The target is an EVE domain-containing protein from Candidatus Bathyarchaeota archaeon.

Target sequence: MLINETPGYILRISHDDWVQQIFELNKYYSGILRHWRIGTPILLAKKTEVGDSFLGYGITDKVEMLWEMTPEEEHYCKENSWRCAITFKPLIRFQKPLPIKETFLVSDKRKGSFLHGAMLTEDQVDTILEQAEAQET

Starting minibinder sequence: VPSDEDLSPKAREALAIFRQVLSPEGFERISEAVRRIGSREADERAEEAIRIAARLRGMSPAERAAFLARHGEDIFEYLEESARELEEAERQ

All structures and effects on binding here are computed, and none has been checked by experiment.

## R45W

Is R45W predicted to help or hurt binding? Neither. In helix 3 of the binder, R45 rests against target H35, whereas tryptophan finds no lasting partner. That contact seems dispensable, and the starting design remains the incumbent.

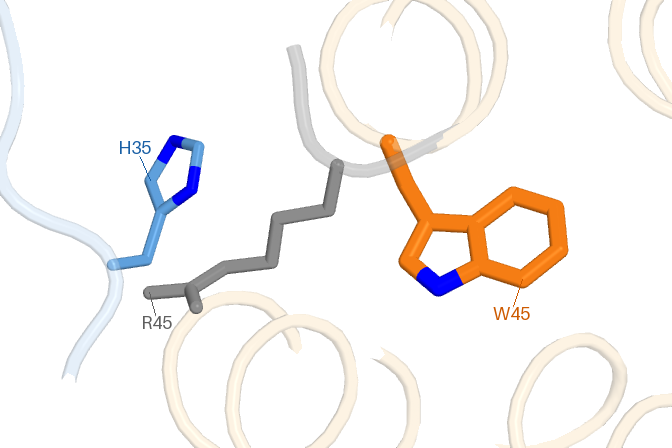
R45W beside target H35, with the old side chain gray, the new one orange and the target blue, as in all close-ups. In every panel, a dashed line is a polar contact in that particular model; the discussion ignores those that don't recur across predictions.

## F67I

True or false: F67I changes predicted binding very little? False; it deteriorates. F67, in binder helix 4, lies against target W67, perhaps beyond the reach of a smaller, branched isoleucine. That contact goes, as does binder D74's contact with W67, although binder H71 gains a hydrogen bond to target E74. F67 stays.

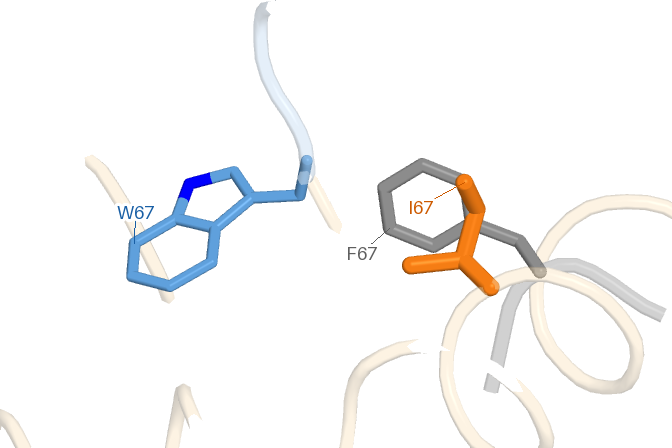
F67I near target W67.

## E48D

If E48D were made, would predicted binding suffer? No, it would improve. Both acids hydrogen-bond to target H35 from helix 3, and binder E44 actually loses its own bond to H35. The shorter side chain may hold the bond with less flexibility to give up, but the contacts alone do not explain the gain. This mutant becomes the incumbent.

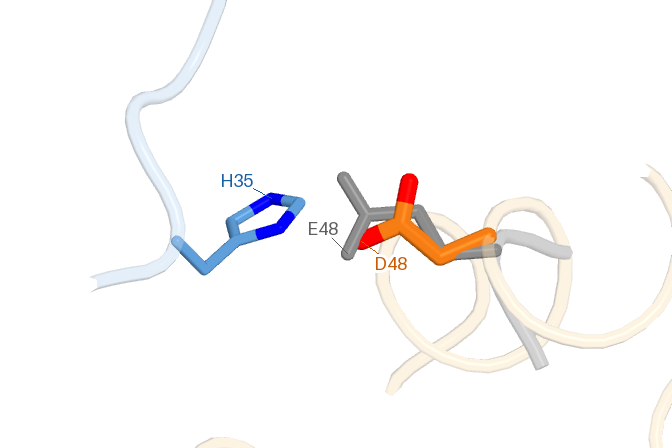
E48D near target H35.

## E77P

Does E77P help or hurt in the model? It hurts badly, and no reliable bound arrangement emerges. In the incumbent, E77 touches target L33 and forms a salt bridge with target R83. Proline removes the charge and cannot donate a backbone hydrogen bond, so it probably disrupts helix 4. The substitution is dropped.

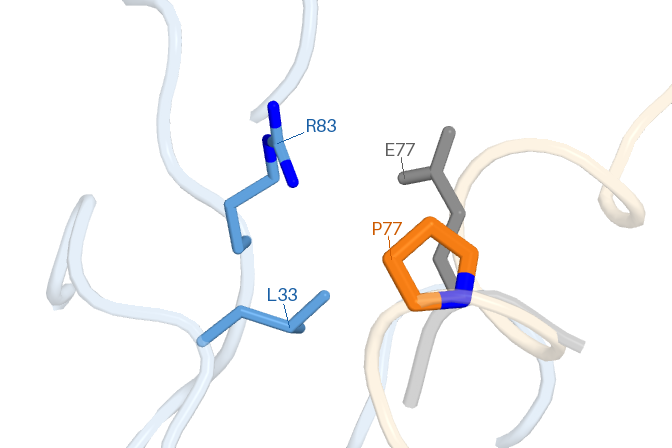
E77P with target L33 and R83.

## R70D/H71Y

Is it true that R70D/H71Y barely alters predicted binding? No; binding deteriorates. In helix 4, R70 gives up its salt bridge to target E74, and aspartate makes no stable contact. Y71 keeps histidine's contact with target W67, adds target L66 and hydrogen-bonds to target E74. Elsewhere, binder Y78 gains contact with target R34 and H35, while binder E44 stops lying against target R37.

Reversing a charge near an acid is a plausible cost, but the two effects cannot be separated. Neither substitution is kept.

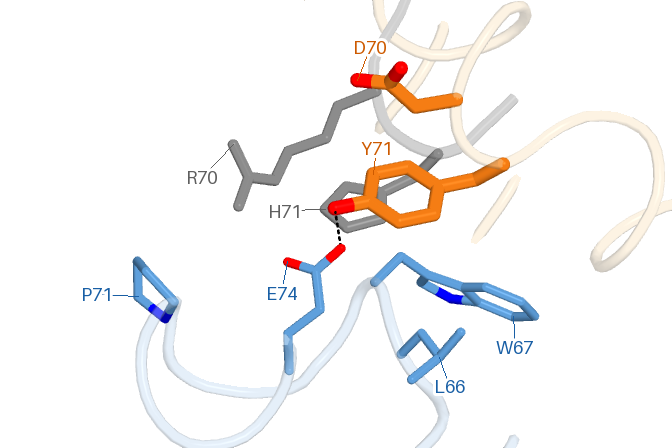
R70D/H71Y with target L66, W67, P71 and E74.

## D74E

Would D74E weaken modeled binding? No, it would strengthen it. In the incumbent, binder D74 on helix 4 touches only target W67. Glutamate retains that contact, adds target L66 and forms a salt bridge with target R83. One extra methylene apparently gives the acid the reach to serve both the hydrophobic patch and the positive charge. D74E joins E48D in the incumbent.

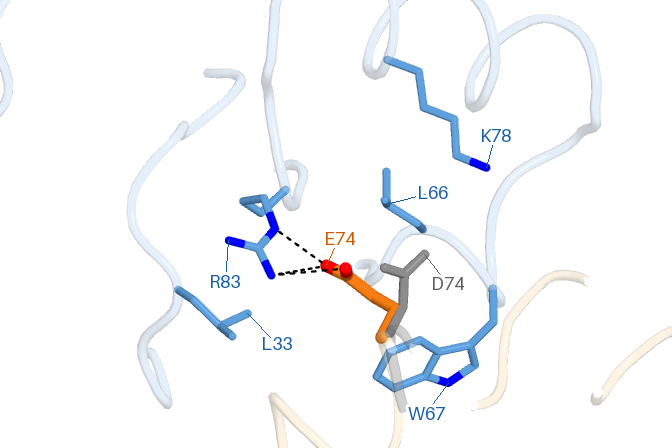
D74E with target L33, L66, W67, K78 and R83.

## E44D/R45Y

Is E44D/R45Y expected to help or hurt? It helps. D44 preserves the salt bridge to target R37 but no longer lies against that side chain. Y45 touches both R37 and target H35, where arginine touched only H35, and binder Y78 also gains contact with H35.

A flat ring suits histidine and arginine as neighbors, and removing a positive charge near R37 may help too. The credit belongs to the pair, and both are carried forward.

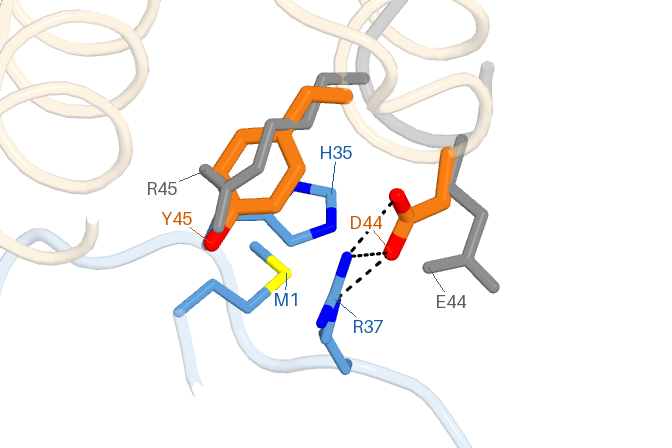
E44D/R45Y with target M1, H35 and R37.

## Y45W/E85R

True or false: Y45W/E85R leaves predicted binding much as it is? False; it worsens. W45 loses tyrosine's contacts with target H35 and R37, so tryptophan again fails to engage here. In helix 4, E85 touches target R34 and H35 and hydrogen-bonds to the H35 backbone. R85 bonds to the target L33 backbone instead and still touches R34, bringing two positive charges together. Either change could be responsible, and the incumbent stands.

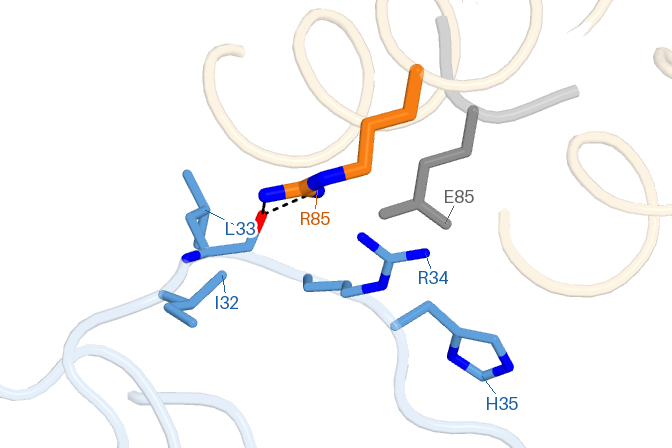
The E85R substitution with target I32, L33, R34 and H35.

## E77D

If E77D were made, would predicted binding suffer? No, it would hold steady. The shorter acid still forms the salt bridge with target R83, so this position appears to tolerate either length. With no clear gain, E77 stays.

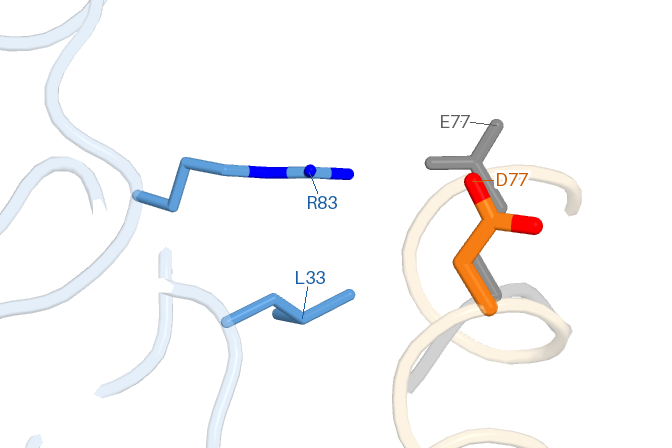
E77D near target L33 and R83.

## E90D

Does E90D help or hurt computed binding? Neither. Position 90 sits near the end of helix 4, and neither acid makes a persistent contact with the target. The incumbent is unchanged.

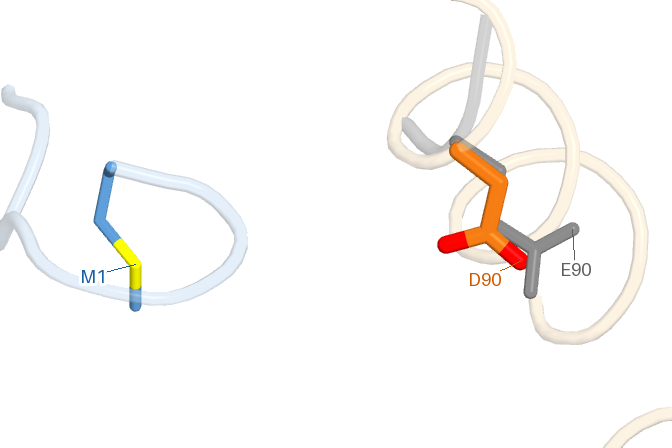
E90D with target M1.

## H71Q

Is it true that H71Q makes little difference to predicted binding? No; binding deteriorates. Glutamine still touches target W67 and adds a hydrogen bond to target E74. Histidine's compact ring may fit W67 better, though the contacts do not establish this. As in the mutant carrying Y71, a new bond to that acid comes without an overall gain. H71 stays.

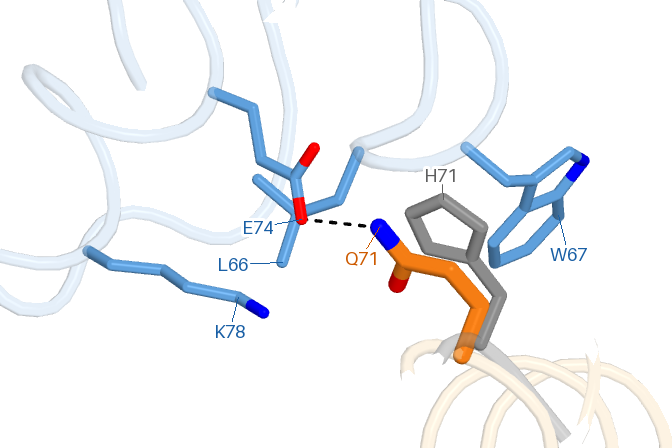
H71Q with target L66, W67, E74 and K78.

## D44S

Would D44S cost any binding in the model? No, binding would stay about level. Serine trades the salt bridge with target R37 for a hydrogen bond to target H35. A small polar residue seems able to use either partner, so the charge is not essential. The incumbent keeps D44.

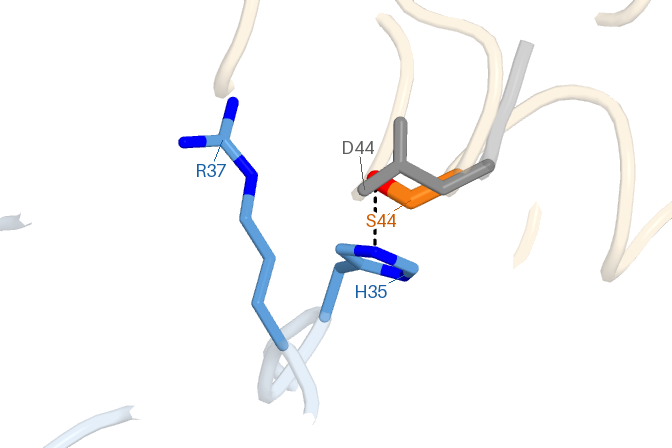
D44S near target H35 and R37.

## P2S

Is P2S predicted to help or hurt? Neither. This residue lies in a loop at the binder's N-terminus and has no stable target contact as either proline or serine. The substitution is not adopted.

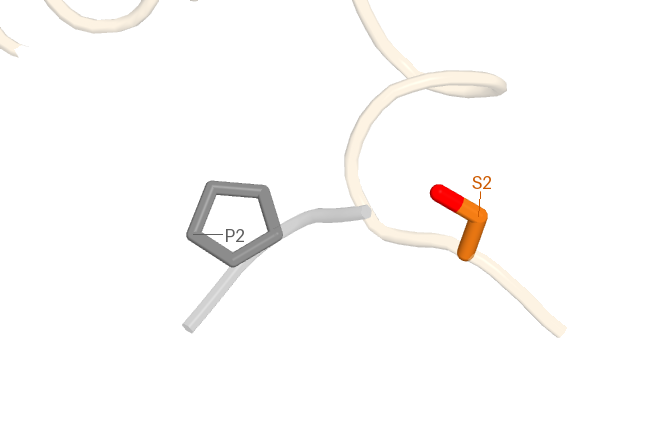
P2S, with the old binder overlaid on the new pose and no target residue close enough to draw.

## D44W

True or false: D44W has little effect on predicted binding? False; binding declines. Tryptophan lies against target R37 but gives up the salt bridge. Since serine loses that bridge harmlessly, the likelier problem is excess bulk or the lack of a replacement polar bond. D44 is retained.

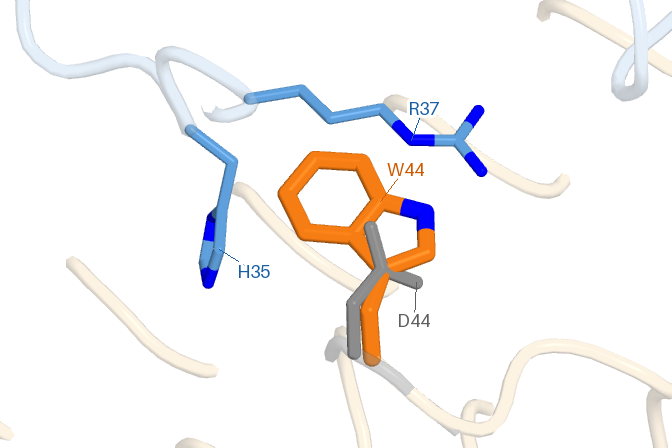
D44W near target H35 and R37.

## Y45P

Would modeled binding suffer with Y45P? Yes, it would. Proline still touches target H35, and binder D44 gains contact there too, but position 45 no longer reaches target R37. Losing the ring's broad surface and straining helix 3 could both contribute. Y45 stays.

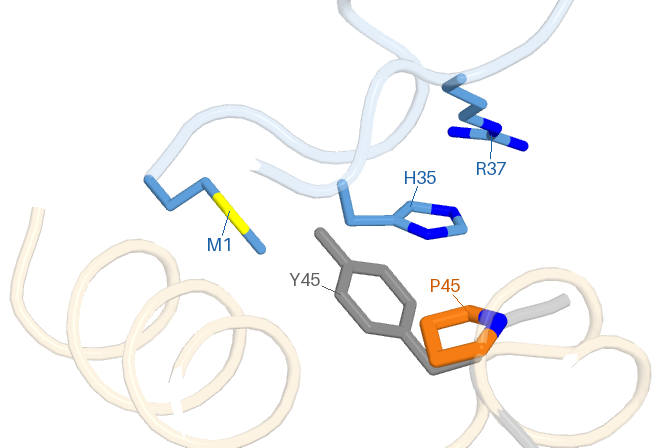
Y45P with target M1, H35 and R37.

## E90Y

Does E90Y help or hurt predicted binding? Neither. Even a large aromatic side chain finds no regular partner on the target from here. Together with E90D, this suggests that position 90 lies outside the working interface. E90 is kept.

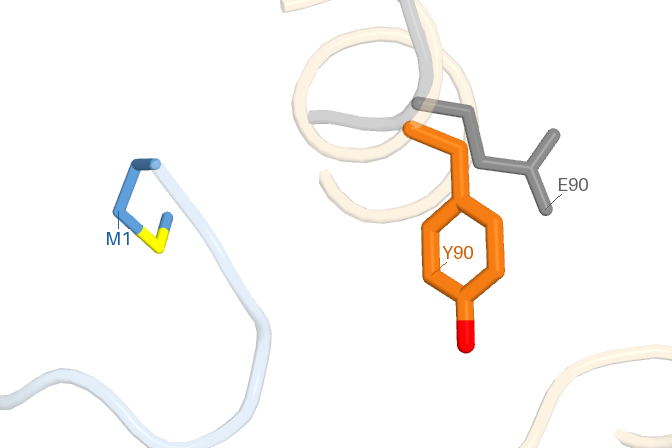
E90Y with target M1.

## E74Y

Is it true that E74Y hardly changes computed binding? No; binding worsens. Binder Y74 touches target L33, M65, L66, W67 and R83 and hydrogen-bonds to the backbones of L66 and R83. Binder R55 also gains contact with W67, and binder Q92 with target M1.

However, the salt bridge to R83 disappears, binder Y78 loses contact with W67, and binder E81 loses L33. The ring probably crowds its neighbors while sacrificing a useful charge pair. The incumbent keeps its glutamate.

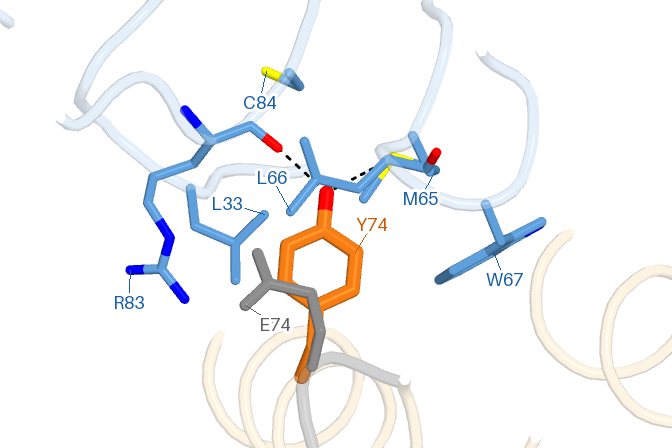
E74Y with target L33, M65, L66, W67, R83 and C84.

## E81Q

If E81Q were made, would predicted binding suffer? No, it would hold steady. Glutamate and glutamine both rest against target L33 from helix 4, which suggests that their shared shape matters more than charge. The incumbent stands.

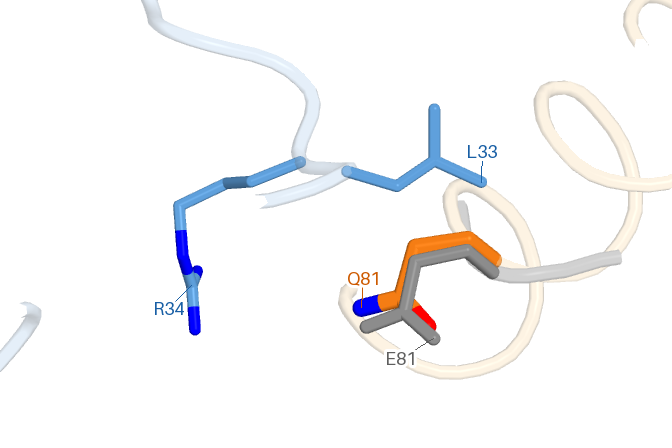
E81Q near target L33 and R34.

## What the target wants

The best design overall carries E44D/R45Y/E48D/D74E. It is predicted to bind far better than the starting design, with a confidently modeled interface.

Final sequence: VPSDEDLSPKAREALAIFRQVLSPEGFERISEAVRRIGSREADDYAEDAIRIAARLRGMSPAERAAFLARHGEEIFEYLEESARELEEAERQ

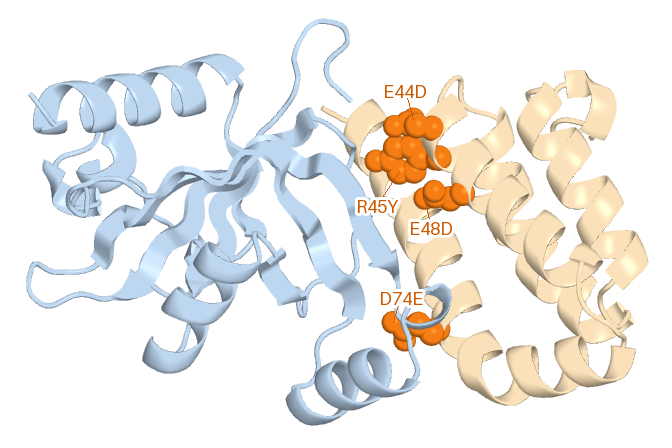
The final complex, with the target pale blue, the binder pale orange and the side chains that differ from the start as orange spheres.

The predictions favor enclosing target W67 with binder I52, F67, H71, I75 and Y78, while binder R55 hydrogen-bonds to its backbone. Of these, F67 and H71 fare better than the replacements tried, and the rest are untested. Target R83 is best met by glutamate at binder position 74 and either acid at 77, while binder R70 pairs with target E74.

Around target H35 and R37, the models prefer a small polar residue at binder position 44, tyrosine at 45 (adopted together with D44) and aspartate at 48. Binder Y78 and E85 also engage H35, and position 81 accepts glutamate or glutamine against target L33.

The predictions argue against proline at binder positions 45 and 77, bulky aromatics at 44 and 74 and, less certainly, charge reversals at 70 and 85. They favor side chains of the right length and charge over those that simply touch more of the target.